The target is an acyl carrier protein from Paenibacillus.

Target sequence: MNQNNLSQDINIIRELISSLSEPSRSIDSITTELAIENDLGIDSLQFIRFILEAEERLNRNIFNVENIAEIVTVGDIFELIQK

Starting nanobody, numbered sequentially along the chain: QVQLQESGGGLVQAGGSLRLSCAGSGRFSSAINVAWFRQAPGKEREFVSSIIFKKDMTVYRDSVKGRFTIARDNAANAVYLQMNSLKPEDTAVYYCAALTRDDRDAYWGQGTQVTVSS

All structures and binding effects described here are computed predictions, not measurements.

## Mutant 1: position 55

The binder's Lys55, in CDR2, lies against target Leu52 and Glu55, forms a salt bridge with that glutamate, and hydrogen-bonds to target Asn61 and the Phe63 backbone. What does p.Lys55Asn do?

Result: The modelled interface deteriorates. Asn55 holds no lasting contact, and binder Arg104 loses its backbone hydrogen bond to target Arg49. Asparagine is neutral and probably too short to reach the lysine's partners.

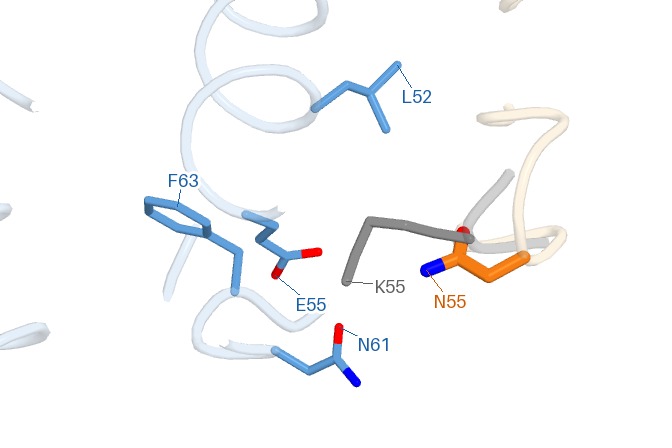
The p.Lys55Asn edit, with the old side chain in gray, the new one in orange, and target Leu52, Glu55, Asn61 and Phe63 in blue. Here and below, any dashes link polar atoms that lie close in one sampled model; only those that persist from model to model count as bonds in the text.

## Mutant 2: positions 32 and 57

Binder Ile32, in CDR1, rests on target Leu52, while Met57, in CDR2, covers target Asn64, Val65 and Ile68. How does the design fare with p.Ile32Glu and p.Met57Asn together?

Result: The pair is predicted to impair binding severely, and no reliable pose emerges. Both edits put polar groups against largely hydrophobic surface, a plausible cause, though their shares cannot be separated.

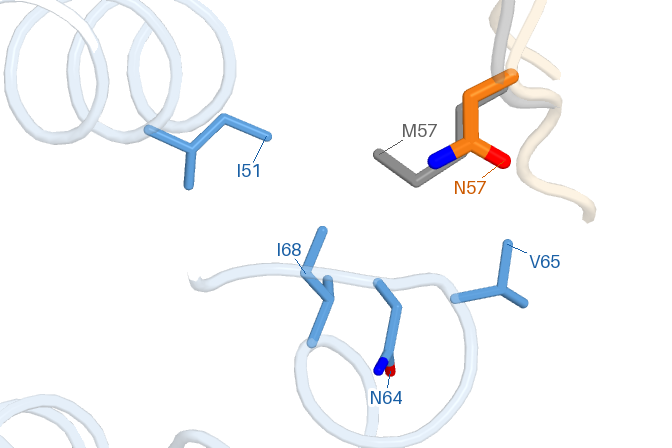
The p.Met57Asn edit, overlaid on the earlier design's pose, with target Ile51, Asn64, Val65 and Ile68.

## Mutant 3: position 58

Thr58, in the binder's CDR2, only grazes target Val65. Does p.Thr58Ala matter?

Result: The edit is predicted to be helpful, and this mutant becomes the current lead. Ala58 touches Val65 just as lightly, so the contacts do not explain the gain.

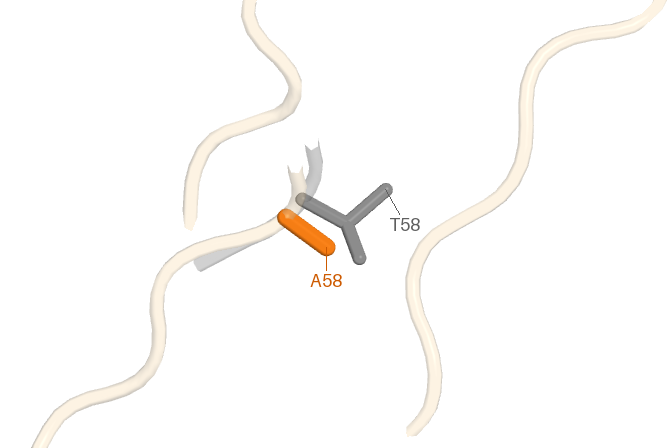
The p.Thr58Ala edit, with no target residue near enough to be drawn.

## Mutant 4: positions 55 and 99

Binder Lys55 pairs with target Glu55, and Leu99, in CDR3, nestles against helical target residues Leu45, Gln46 and Arg49. What follows from p.Lys55Tyr with p.Leu99Lys?

Result: Expected affinity falls sharply, and the binder cannot be placed with confidence. Tyrosine cannot form the salt bridge, and Lys99 would bring a positive charge near target Arg49. Either edit could be responsible.

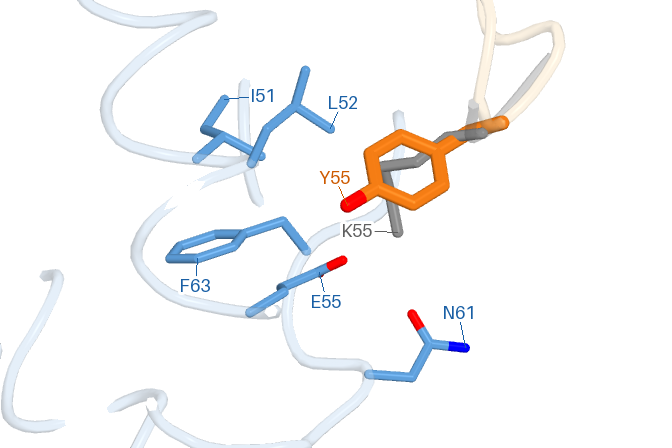
The p.Lys55Tyr edit, superimposed on the earlier design's pose, with target Ile51, Leu52, Glu55, Asn61 and Phe63.

## Mutant 5: positions 32 and 50

Binder Ile32 contacts target Leu52, and Ser50, in CDR2, brushes target Ile48. What is the effect of p.Ile32Ser plus p.Ser50Tyr?

Result: The combination is expected to hurt. Tyr50 packs against target Ile48, as binder Leu99 now does, and binder Ile52 reaches target Ile51. However, Ser32 scarcely meets target Leu52, and binder Lys55 no longer lies against it. Uncovering that leucine may outweigh the gains, although neither edit is tested alone.

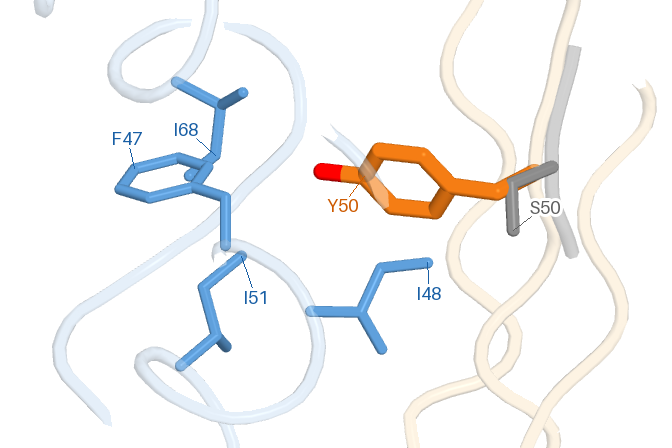
The p.Ser50Tyr edit, with target Phe47, Ile48, Ile51 and Ile68.

## Mutant 6: position 99

Binder Leu99 sits against target Leu45, Gln46 and Arg49. How does an aromatic replacement, p.Leu99Phe, perform?

Result: It is predicted to be very harmful. Phe99 touches the same residues, so contacts alone give no explanation. A broad, rigid ring may fit this site less well than leucine does.

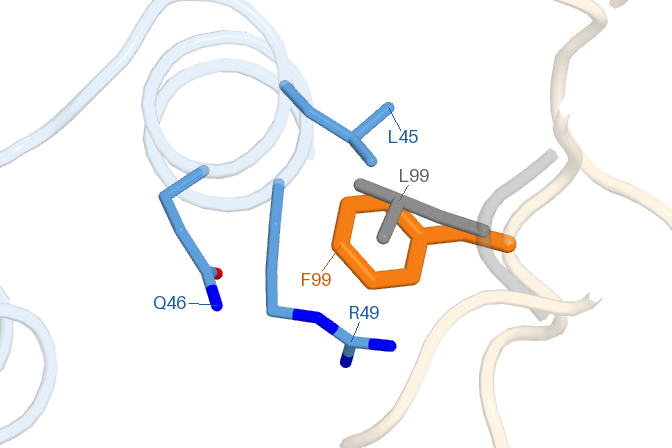
The p.Leu99Phe edit, with target Leu45, Gln46 and Arg49.

## Mutant 7: position 33

Asn33, in the binder's CDR1, leans on target Ile48. What happens when p.Asn33Leu gives that isoleucine a hydrophobic partner?

Result: The modelled interface deteriorates markedly. Leu33 still contacts Ile48, leaving the cause unclear. The position may lack room for leucine or favor some polarity.

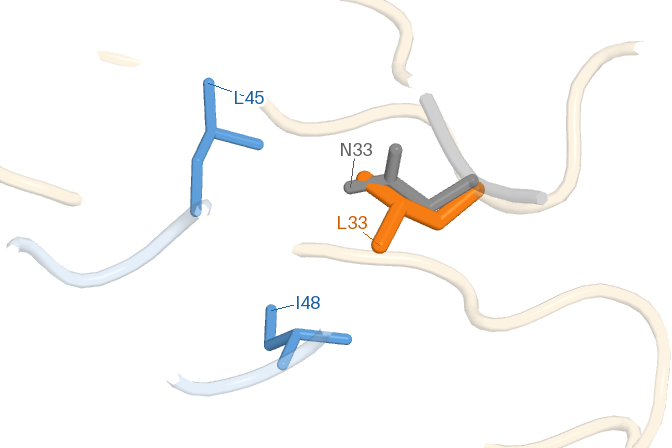
The p.Asn33Leu edit, with target Leu45 and Ile48.

## Mutant 8: positions 50 and 52

Binder Ser50 skims target Ile48, while binder Ile52, also in CDR2, spans target Ile48 and Leu52. What do p.Ser50Asp and p.Ile52Arg do together?

Result: They are expected to reduce affinity greatly. Asp50 now presses on target Ile48, Arg52 retains only target Leu52, and binder Lys55 stops packing against target Leu52 and Glu55. Binder Trp108 gains contact with target Leu45, and binder Arg104 bonds to the target's Ser19 backbone, but these do not compensate. Burying charges on a hydrophobic helix face is probably costly, whichever edit matters more.

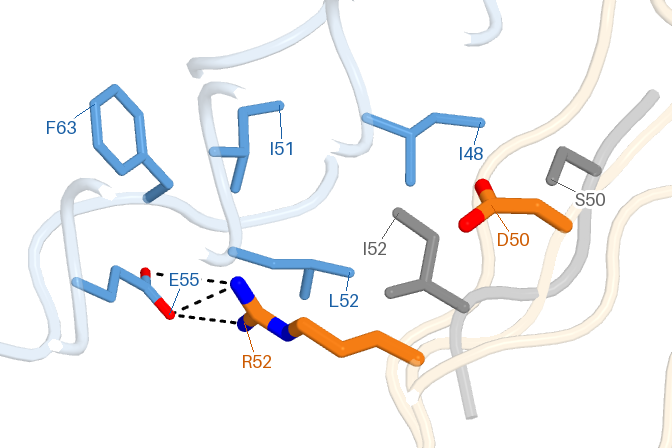
The p.Ile52Arg and p.Ser50Asp edits, with target Ile48, Ile51, Leu52, Glu55 and Phe63.

## Mutant 9: positions 30 and 33

In the binder's CDR1, Ser30 has no persistent target contact and Asn33 meets target Ile48. How does p.Ser30Asp with p.Asn33Thr compare with the current lead?

Result: The pair is predicted to improve binding, and both edits are carried forward. Asp30 stays off the target, and Thr33 keeps the Ile48 contact. Binder Arg101 gains a backbone hydrogen bond to target Arg49, and binder Arg104 bonds to the target's Ser19 backbone, while binder Lys55 loses its packing on target Glu55. Compact, polar threonine may suit a site where leucine does poorly, but the credit could belong to either edit.

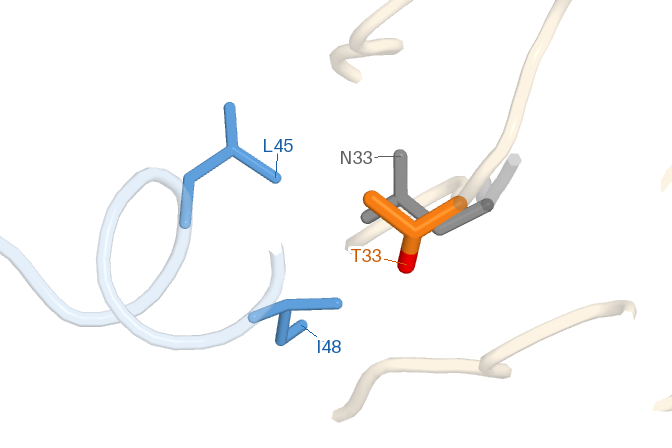
The p.Asn33Thr edit, with target Leu45 and Ile48.

## Mutant 10: position 99

In the current lead, binder Leu99 still meets target Leu45, Gln46 and Arg49. What comes of p.Leu99Asn, similar in shape but polar?

Result: A large loss of affinity is predicted. Asn99 touches target Leu45 and hydrogen-bonds to its backbone, but leaves Gln46 and Arg49, and binder Arg104 loses its backbone bonds to both. Binder Lys55 regains packing on target Glu55. The new hydrogen bond seems a poor exchange for leucine's nonpolar coverage.

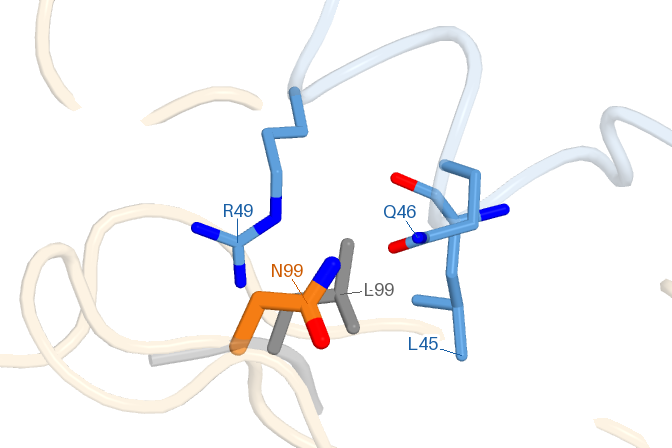
The p.Leu99Asn edit, with target Leu45, Gln46 and Arg49.

## Mutant 11: position 99

The edit p.Leu99Gln offers a longer amide to the same target residues, Leu45, Gln46 and Arg49. How does it compare with leucine?

Result: It is expected to hurt, though less than asparagine. Gln99 shows the same gains and losses as Asn99, so contacts do not account for the milder penalty. Its extra methylene may replace a little of leucine's nonpolar bulk.

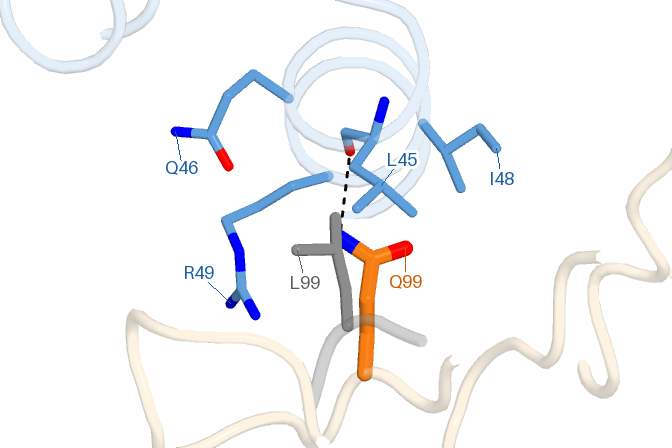
The p.Leu99Gln edit, with target Leu45, Gln46, Ile48 and Arg49.

## Mutant 12: position 35

Ala35, in the binder's CDR1, lightly touches target Leu45. What does the much longer side chain of p.Ala35Arg bring?

Result: The edit is predicted to impair binding. Arg35 hydrogen-bonds to target Ser44 and lies against it and Leu45, while binder Ile32 and Lys55 pick up packing on target Arg49 and Glu55, respectively. But the binder's framework residues Phe37 and Phe47 lose target Leu45 and Ser44, and binder Arg104 loses its backbone bond to target Arg49. The arginine probably wedges the framework away.

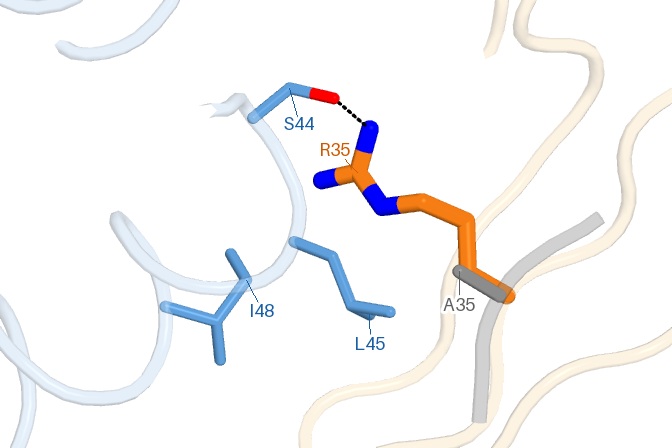
The p.Ala35Arg edit, with target Ser44, Leu45 and Ile48.

## Mutant 13: position 28

Phe28, in the binder's CDR1, makes no stable contact with the target. Does the hydroxyl added by p.Phe28Tyr change anything?

Result: The edit is predicted to be harmless but brings no gain, so the current lead keeps Phe28. Tyr28 also stays clear of the target, which likely explains the indifference.

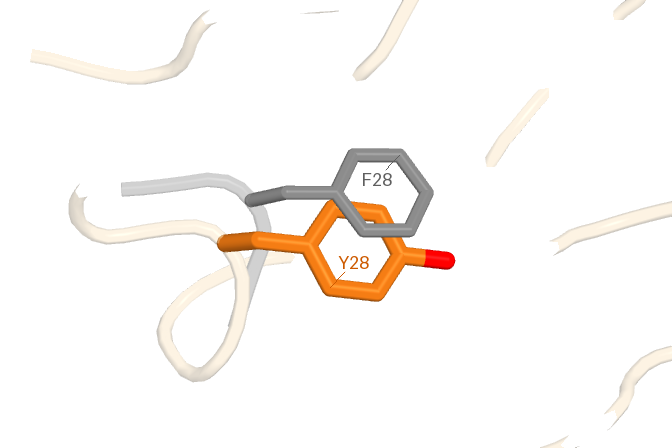
The p.Phe28Tyr edit, with no target residue within drawing range.

## Mutant 14: position 99

Binder Leu99 bridges target Leu45, Gln46 and Arg49. What about p.Leu99Val, which is smaller but still aliphatic?

Result: Valine is expected to reduce affinity substantially. Of those target residues it reaches only Leu45, although binder Lys55 again packs on target Glu55. Since phenylalanine and the amides also do poorly, the site appears to need leucine's length and shape as well as its hydrophobicity.

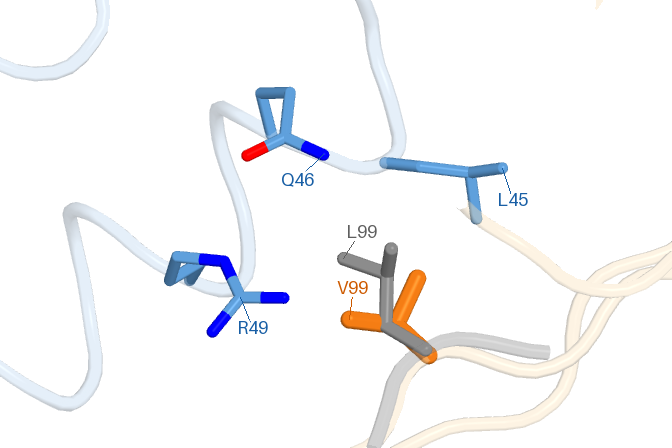
The p.Leu99Val edit, with target Leu45, Gln46 and Arg49.

## Mutant 15: position 59

Val59, in the binder's CDR2, has no consistent target contact. What does lengthening it with p.Val59Leu do?

Result: The modelled interface improves, and this mutant becomes the current lead. Leu59 settles against target Val65 and Ile68. The added length probably lets it cover a hydrophobic patch that valine cannot reach.

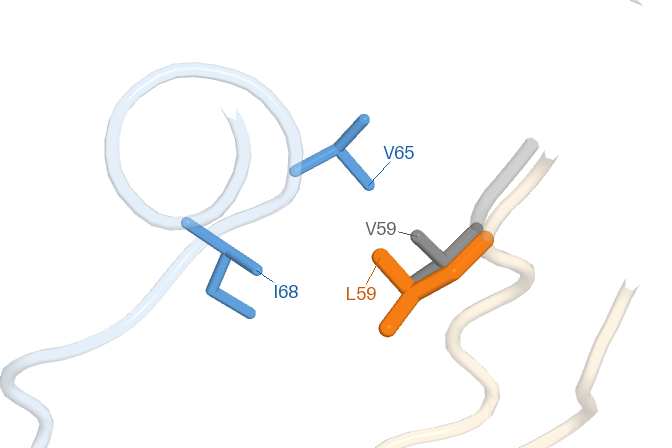
The p.Val59Leu edit, with target Val65 and Ile68.

## Mutant 16: position 106

Ala106, in the binder's CDR3, makes glancing contact with target Leu45. How does enlarging it with p.Ala106Leu turn out?

Result: Predicted binding suffers heavily, and the current lead stands. Leu106 does pack against target Leu45, but binder Arg104 loses its backbone hydrogen bond to target Arg49. The extra bulk may push CDR3 out of position.

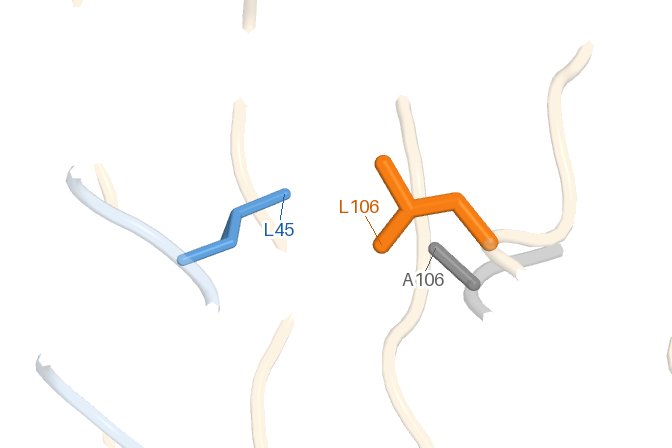
The p.Ala106Leu edit, with target Leu45.

## The best design and what the target wants

The best design is mutant 15, which carries p.Ser30Asp, p.Asn33Thr, p.Thr58Ala and p.Val59Leu. Its modelled interface is confidently predicted and far better than the starting one.

Final sequence: QVQLQESGGGLVQAGGSLRLSCAGSGRFSDAITVAWFRQAPGKEREFVSSIIFKKDMALYRDSVKGRFTIARDNAANAVYLQMNSLKPEDTAVYYCAALTRDDRDAYWGQGTQVTVSS

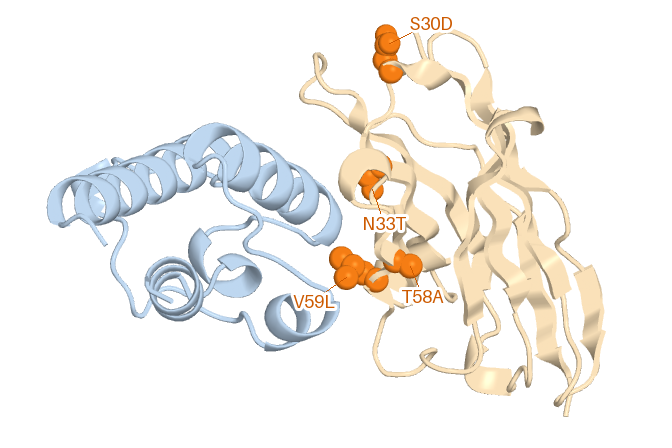
The final complex, with the target in pale blue, the binder in pale orange, and side chains that differ from the start as orange spheres.

The predictions favor closely fitted nonpolar side chains over the target's helical Leu45, Ile48 and Leu52. On the binder, that means Leu99 and framework Phe37 against Leu45, with Ile32 and Ile52 covering Leu52, although these isoleucines are only changed in paired edits. Compact Thr33 accompanies binder Ile52 at target Ile48. Binder Met57 and Leu59 serve the neighboring patch at target Val65 and Ile68.

Around this core, the predictions favor a long, positive side chain at binder position 55, paired with target Glu55. The final model also has a salt bridge from binder Arg101 to target Glu56, and hydrogen bonds from the CDR3 backbone to target Gln46 and Arg49.

They disfavor charges on the hydrophobic face, leucine at binder position 33, every tested replacement of Leu99, and bulky side chains in place of binder Ala35 or Ala106. A new contact is expected to help when it covers open hydrophobic surface, but tends to hurt when it displaces framework packing or the CDR3 backbone bonds.